# Reading a nanobody interface on a DUF2845 protein

The starting design is a 114-residue nanobody (VHH), placed against a DUF2845 domain-containing protein from Alteromonadaceae. Nothing here is measured: the structures and all effects on binding come from computation.

Target, possibly one domain of the protein: MRFFGFLLFFISISALATDTTRVRNVKCKGGWVTEGTSKLEVISYCGQPKFSDITSGANMVKNEDLLFVIKRKDYIISFSGGKVTHIGMIK

Starting nanobody: QVQLVESGGGLVQAGGSLRLSCAASGSISSDDNMGWYRQAPGKQRELVAAIDGDQDAYYADSVKGRFTLSRDNAKNTVYLQMNSLKPEDTAVYYCNVQSEEFYWGQGTQVTVSS

Here is the predicted structure of the unmutated complex.
Amino acid sequence: MRFFGFLLFFISISALATDTTRVRNVKCKGGWVTEGTSKLEVISYCGQPKFSDITSGANMVKNEDLLFVIKRKDYIISFSGGKVTHIGMIK
Amino acid sequence: QVQLVESGGGLVQAGGSLRLSCAASGSISSDDNMGWYRQAPGKQRELVAAIDGDQDAYYADSVKGRFTLSRDNAKNTVYLQMNSLKPEDTAVYYCNVQSEEFYWGQGTQVTVSS
Repeated sequence: MRFFGFLLFFISISALATDTTRVRNVKCKGGWVTEGTSKLEVISYCGQPKFSDITSGANMVKNEDLLFVIKRKDYIISFSGGKVTHIGMIK
Repeated sequence: QVQLVESGGGLVQAGGSLRLSCAASGSISSDDNMGWYRQAPGKQRELVAAIDGDQDAYYADSVKGRFTLSRDNAKNTVYLQMNSLKPEDTAVYYCNVQSEEFYWGQGTQVTVSS
């Protein structure tokens, strides 16, 4: 069976999340993004994401993964309740 | 390949200062971020400060106002000036280069006695 991440074209985080390297910071034009940065700040600093995907979470907590292109590199920035919880640099 | 050599660690009394240096060899772009992480015994490695090629620096809240990070792009070297040191700053400090690859130094011990 192919897991073709392309039903997972959205770069959904799965068992294949190991395809990224976790980083603790990324510098966008408008500022630095770190864990705990709000989604509004991320959008303000980095602009609109290239792709977005809403991941499962508790009914009161929205989880999202957003793909950003920053200085010609792709980053998956993961949010829980509107705050950055993880930054993955795609190899 | 990038190789990182840290220096400047040591033992210092609380309130004192140290300056860490990290020289990178190999190919580094001005678009690459350089910085410092630290790890105290039994704790996770944490970001201390990072700087881009335009001298724009980020500092963790715990070190803001006490630490200053600077970068010499001609020498591919970053310097961390650590002032007003506290015992809780005691850790192994690791230089990092974040490029298309992710590189670490071997670490330098900083110990702050009360």

Numbering runs sequentially along each chain, with no antibody scheme. The target's W32, on a strand, meets the binder's N33 from CDR1 and A50, D52 and Y58 from CDR2. Binder D52 and D56 form salt bridges with target K27, and binder Y58 also touches target T34.

The target's V23–N25 loop meets the framework and CDR3. Binder Y37 lies against R24 and hydrogen-bonds to N25, which binder L47 also touches. Binder Q98 rests on V23 and bonds to the N25 backbone, while binder F102 covers target T21 and V23.

All edits are to the binder. Each mutant is compared with the parent, the best design so far.

## 1. A50L and D52V

What happens when two CDR2 positions take branched, hydrophobic side chains?

Prediction: Computed binding goes down. In the parent, both residues lie against target W32, and D52 pairs with target K27. Valine cannot form that salt bridge, and leucine may crowd W32. The mutant has no reliable pose in which to check either idea.

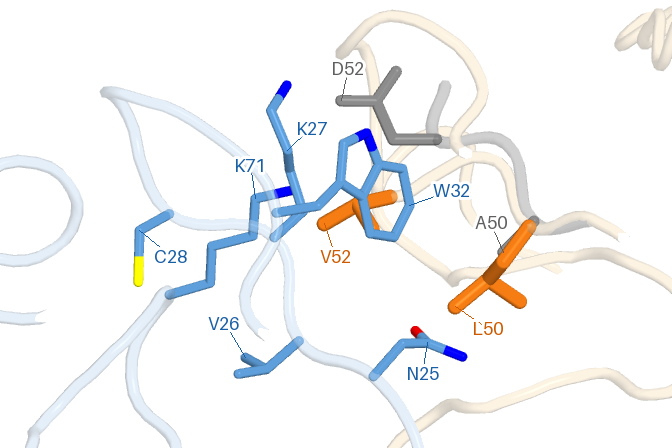
A50L and D52V overlaid on the parent's pose near target K27 and W32, with old side chains gray, new ones orange and target residues blue. Here and below, any dashes link polar atoms that lie close in one sampled model; the text goes by what most predictions agree on, which may be fewer bonds.

## 2. D56Y and A57D

How does the design respond when an aspartate moves one step along CDR2 and tyrosine takes its place?

Prediction: The predicted effect is negative. Tyrosine removes the charge that D56 offers target K27, and A57D puts a charge where alanine grazed target W32. The shifted aspartate may be unable to stand in, though the mutant's placement is uncertain.

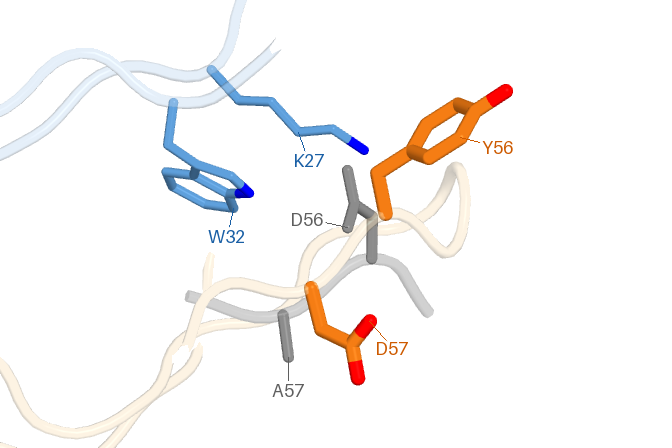
D56Y and A57D near target K27 and W32.

## 3. A50P, A57P and Y58W

What do two prolines and a larger aromatic ring do in CDR2?

Prediction: This mutant is predicted to bind more tightly. P50 keeps alanine's contact with target W32 and also reaches target N25. W58 covers target W32 and T34 as tyrosine did, while P57 still only brushes W32. Binder D56 gains a backbone hydrogen bond to W32.

Proline restricts the backbone and tryptophan offers a broader face, so stiffening and packing may both contribute. All three edits pass into the new parent.

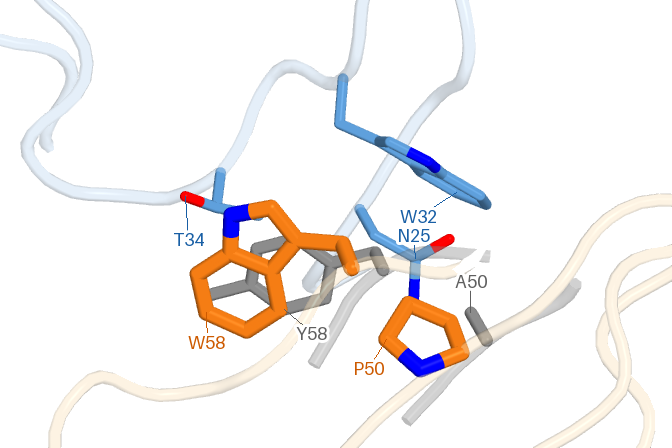
A50P and Y58W with target N25, W32 and T34.

## 4. P50V and S99L

What follows from valine in CDR2 and leucine in CDR3?

Prediction: Computed binding drops sharply, and no dependable pose emerges. P50 fits against target N25 and W32, where branched valine may sit less well. Leucine also adds bulk where S99 skims target K73 and M89. Either edit could be responsible.

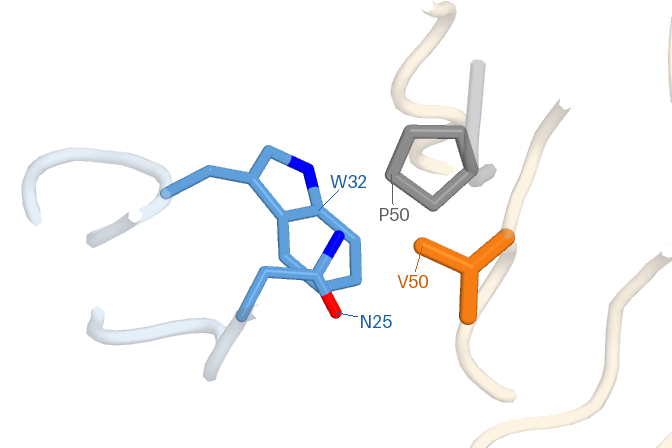
P50V beside target N25 and W32.

## 5. W58Y and Q98E

What if position 58 returns to tyrosine while a CDR3 amide becomes an acid?

Prediction: The pair is strongly disfavored by the calculation, which cannot settle on a pose. The parent's Q98 touches target V23 and hydrogen-bonds to target N25, including its backbone. Glutamate has a similar shape, but its charged side chain cannot donate a hydrogen bond. Since tyrosine already covered target W32 and T34 in the starting design, Q98E is the likelier cause.

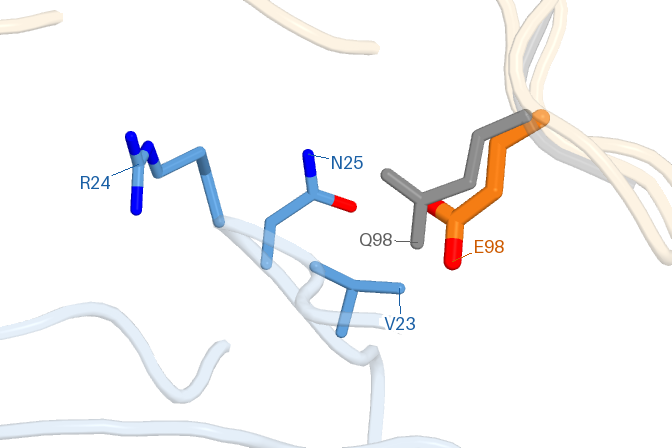
Q98E overlaid on the parent's pose at target V23, R24 and N25.

## 6. N33S, I51Y and S99K

How does a mutant fare with one edit in each CDR?

Prediction: It is predicted to bind much more weakly. The parent's N33 hydrogen-bonds to target N25 and rests on target W32, a span serine may be too short for. Tyrosine enlarges a residue that hardly meets W32, and lysine brings positive charge near target K73. Without a trustworthy pose, these remain possibilities.

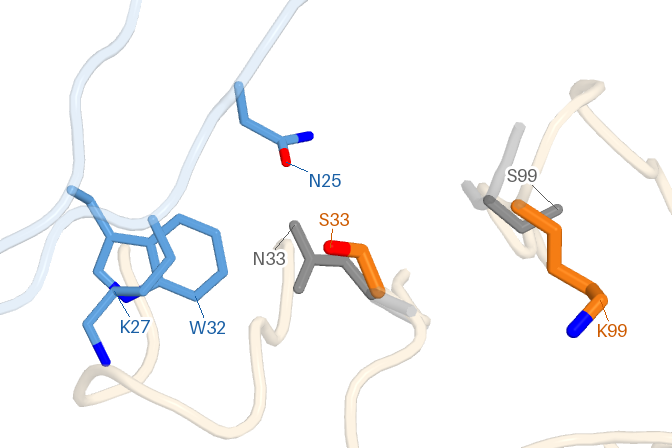
N33S and S99K overlaid on the parent's pose, with target N25, K27 and W32.

## 7. D52F, D56Q and Q98W

What comes of neutralizing two CDR2 acids and adding tryptophan to CDR3?

Prediction: The predicted effect is strongly negative, with the binder's position left unresolved. Neither phenylalanine nor glutamine can form a salt bridge with target K27. Tryptophan also replaces the amide that bonds to target N25, so polar pairing is probably lost at separate parts of the site.

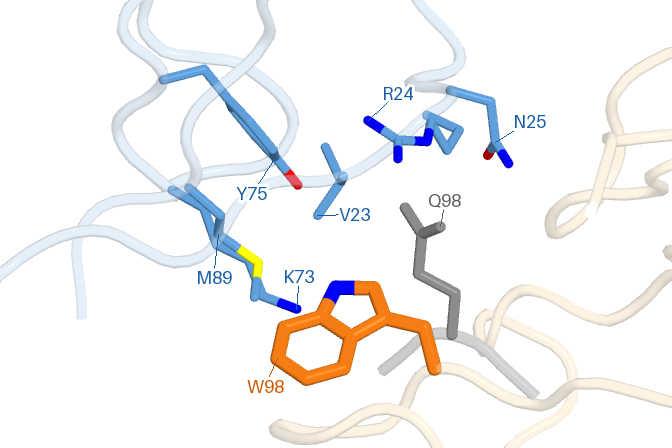
Q98W overlaid on the parent's pose near target V23, N25, K73 and M89.

## 8. S99G and E100S

What happens when neighboring CDR3 side chains shrink?

Prediction: Computed binding goes up. Both old residues only skirt target K73 and M89. S100 still does, while G99 just brushes M89, so the contacts do not explain the gain. Glycine may let the loop bend more comfortably. Both edits are carried forward.

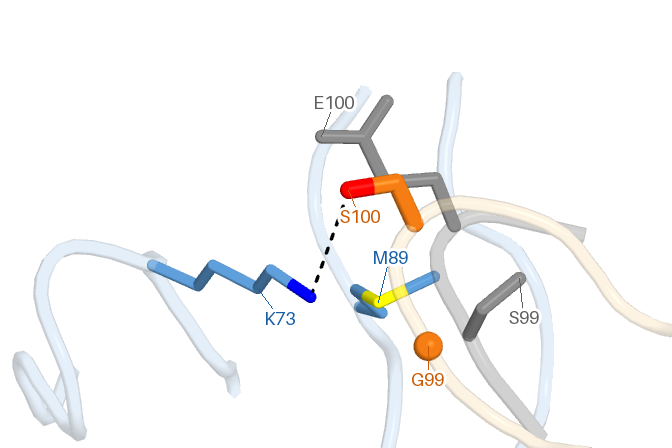
S99G and E100S near target K73 and M89.

## 9. D52Y and G99M

What is the effect of larger, uncharged residues in CDR2 and CDR3?

Prediction: The mutant is heavily disfavored by the calculation and cannot be placed with confidence. D52 lies against target K27 and W32 and complements the lysine's charge. Tyrosine might offer packing but no such charge. Methionine, near target M89, also gives up glycine's backbone freedom.

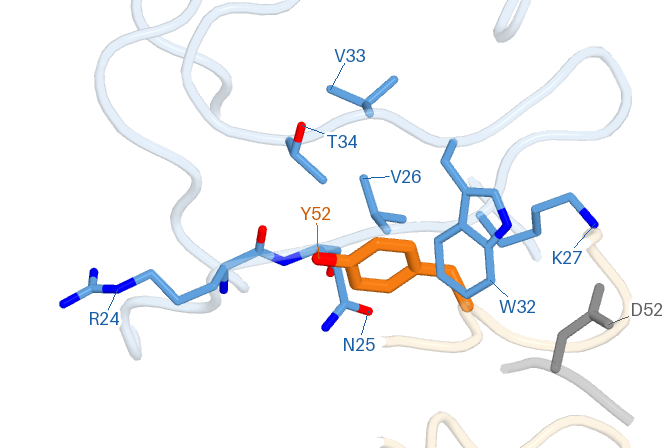
D52Y overlaid on the parent's pose near target N25, K27 and W32.

## 10. P50R and G99L

What if arginine replaces a proline and leucine replaces a glycine?

Prediction: Computed binding falls steeply. Arginine puts a long, charged chain where compact P50 meets target N25 and W32, and leucine adds bulk near target M89. Crowding is plausible, but the modelled complex is too uncertain to show it.

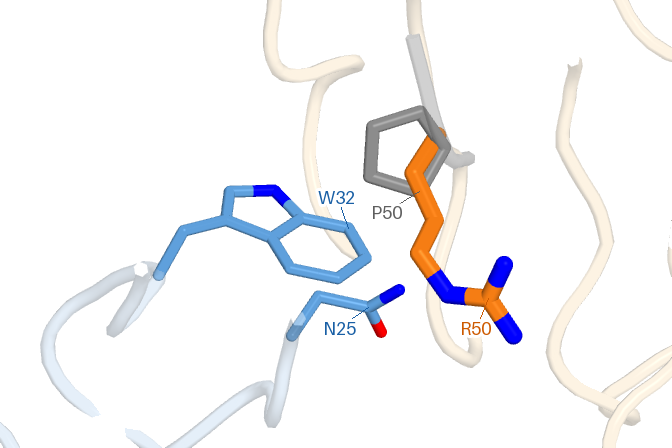
P50R overlaid on the parent's pose beside target N25 and W32.

## 11. N33T and D52A

How do shorter side chains fare in CDR1 and CDR2?

Prediction: They are predicted to be highly deleterious, and no clear pose remains. Both original residues touch target W32 while holding a polar partner, target N25 for N33 and target K27 for D52. Threonine may not reach N25, and alanine has no charge. Crowding is an unlikely explanation here.

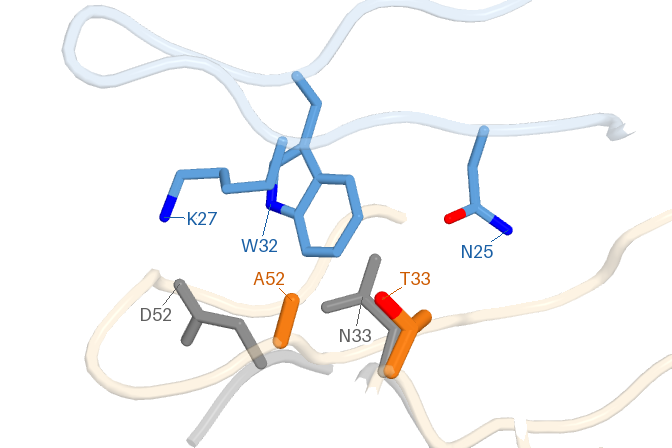
N33T and D52A overlaid on the parent's pose with target N25, K27 and W32.

## 12. I28V and F102Q

What follows from trimming a CDR1 residue and exchanging a CDR3 ring for an amide?

Prediction: The pair is predicted to be beneficial. Q102 keeps phenylalanine's contact with target V23 and adds a hydrogen bond to the backbone of target R22, which a phenyl ring cannot make. Position 28 has no lasting target contact before or after. The new bond is thus a plausible explanation, though not tested alone. Both edits join the parent.

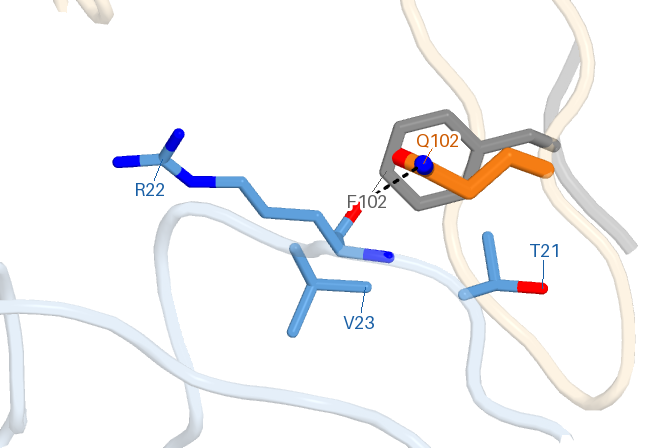
F102Q with target T21, R22 and V23.

## 13. D52E, P57L and S100K

What happens with a longer acid and a leucine in CDR2, plus a lysine in CDR3?

Prediction: The predicted effect is large and negative. Glutamate keeps the charge, but its extra carbon may spoil the fit against target K27 and W32. Leucine removes proline's constraint near W32, and K100 could repel target K73. No firm pose is available to separate these effects.

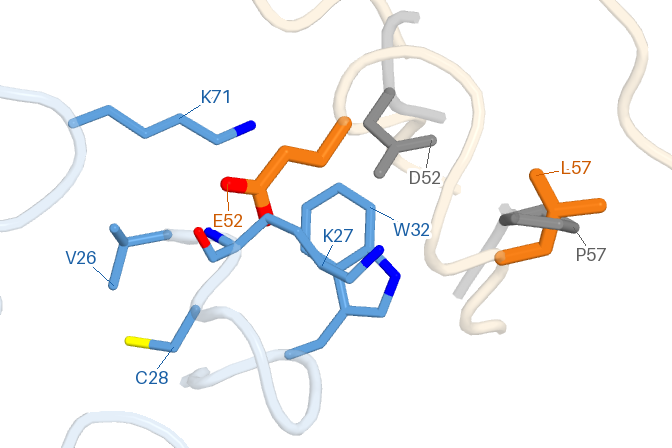
D52E and P57L overlaid on the parent's pose near target K27 and W32.

## 14. D52E, P57F and Q102W

How does the same glutamate fare alongside two aromatic residues?

Prediction: This mutant is predicted to bind far more weakly, and its pose is unreliable. Phenylalanine adds bulk at the edge of target W32, and tryptophan removes the amide that bonds to target R22. The repeat casts suspicion on D52E, but both mutants carrying it also lose P57.

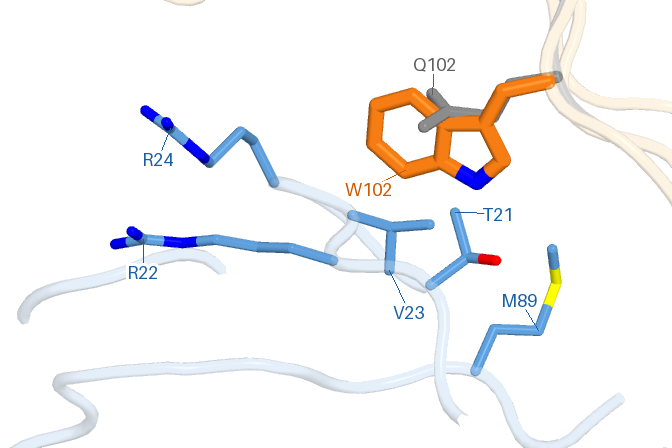
Q102W overlaid on the parent's pose near target R22, V23 and M89.

## 15. D31L and G99L

What do leucines in CDR1 and CDR3 bring?

Prediction: Computed binding goes down a long way. D31 rests against target K71, whereas L31 has no stable target contact. L99 only grazes target M89, and binder Y37 gains a hydrogen bond to target N25. Losing an acid beside a lysine may matter, as may losing glycine. A pose survives, so L99 does not always prevent docking in the model.

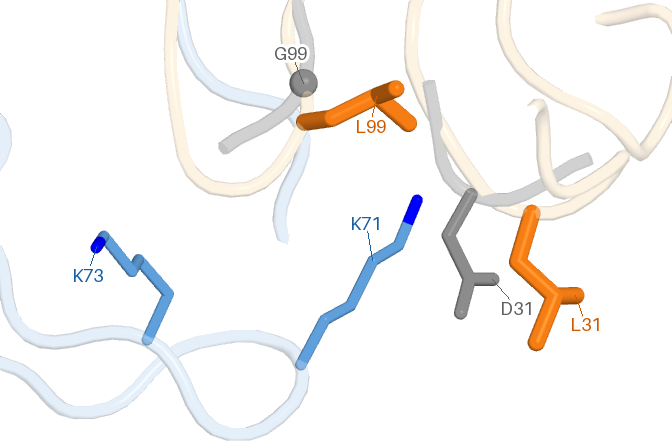
D31L and G99L near target K71 and K73.

## 16. P57A and W58Y

What if two CDR2 positions regain their starting residues?

Prediction: The reversal is disfavored by the calculation. A57 still brushes target W32, and Y58 still covers W32 and T34. However, binder D56 loses its backbone hydrogen bond to W32 and binder D52 stops packing against target K27, although binder Y37 gains a bond to target N25. P50 is unchanged, which suggests that P57, W58 or both help position their neighbors.

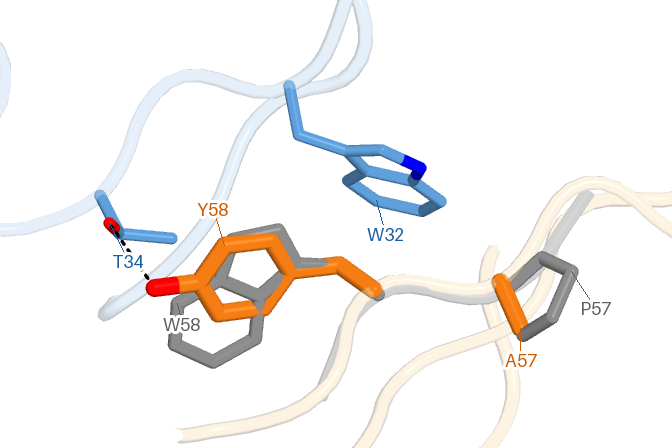
P57A and W58Y with target W32 and T34.

## 17. N33K and Q102Y

What comes of exchanging two amides for lysine and tyrosine?

Prediction: The exchange is predicted to be severely deleterious, leaving the pose in doubt. N33 bonds to target N25 and Q102 to the target's R22 backbone, and the larger replacements probably miss those geometries. Lysine may also be unwelcome near target K27.

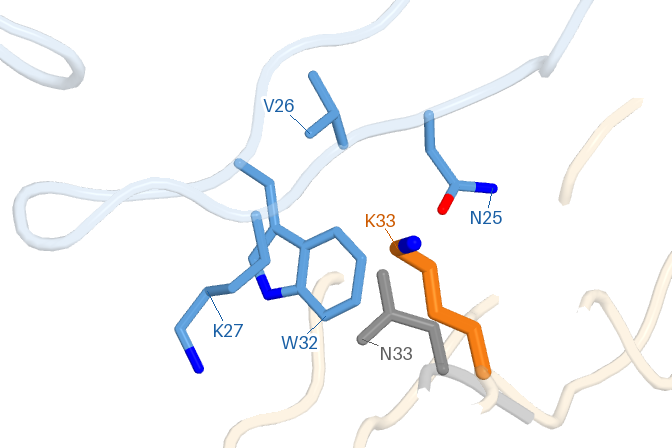
N33K near target N25, K27 and W32.

## 18. I51M and E101N

How does the design take a methionine in CDR2 and an asparagine in CDR3?

Prediction: Computed binding is much lower. M51 skims target W32 just as isoleucine did, while N101 loses glutamate's faint touch on target M89. Binder D52 no longer packs against target K27, and binder L47 gains contact with target N25. These modest shifts do not readily explain so large a drop.

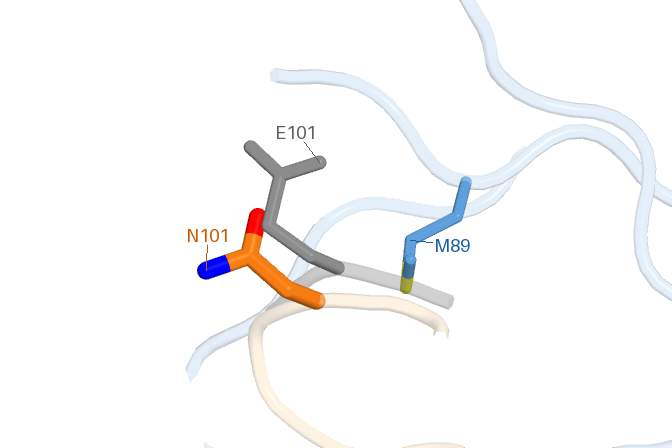
E101N near target M89.

## 19. D31N, D32T and E101D

What happens when two CDR1 acids turn neutral and a CDR3 acid shortens?

Prediction: The predicted effect is negative. The binder's contact with target K71 fades with N31, and T32 loses aspartate's light touch on target K73. D101 brushes target M89 as before. Weaker attraction to the lysines is a reasonable inference.

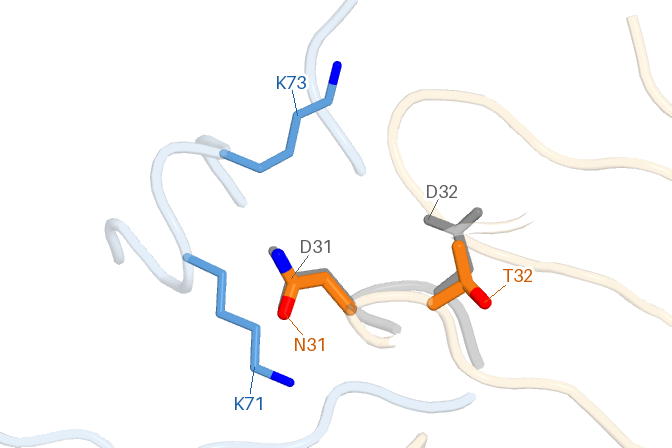
D31N and D32T near target K71 and K73.

## What the target wants

The best design is mutant 12, carrying I28V, A50P, A57P, Y58W, S99G, E100S and F102Q. It has a confidently modelled interface and is predicted to bind much more tightly than the starting design.

Final nanobody: QVQLVESGGGLVQAGGSLRLSCAASGSVSSDDNMGWYRQAPGKQRELVAPIDGDQDPWYADSVKGRFTLSRDNAKNTVYLQMNSLKPEDTAVYYCNVQGSEQYWGQGTQVTVSS

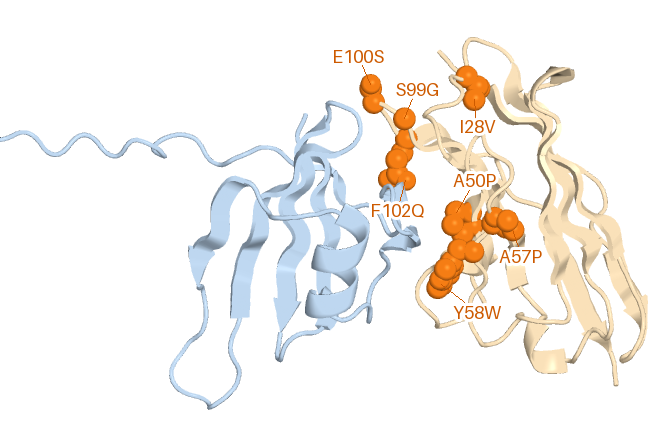
The final complex, with the target pale blue, the binder pale orange and side chains that differ from the start as orange spheres.

Every mutant combines edits, so preferences at single positions are inferences. Around target W32, the predictions favor compact proline at binder position 50 and tryptophan at 58, with proline at 57. They favor aspartates at 52 and 56 for target K27, and at 31 beside target K71. Every mutant that replaces D52 fares worse, even with glutamate.

Along the target's R22–N25 stretch, the predictions favor neutral amides: binder N33 and Q98 for N25, and Q102 for the R22 backbone. The glutamines also pack against target V23, while framework Y37 and L47 rest on target R24. Near target K73 and M89, the calculation prefers small residues at binder positions 99 and 100.

It disfavors mutants that strip acids from beside the target's lysines, add positive charge there, put bulkier side chains at 50 or 99, or replace the hydrogen-bonding amides.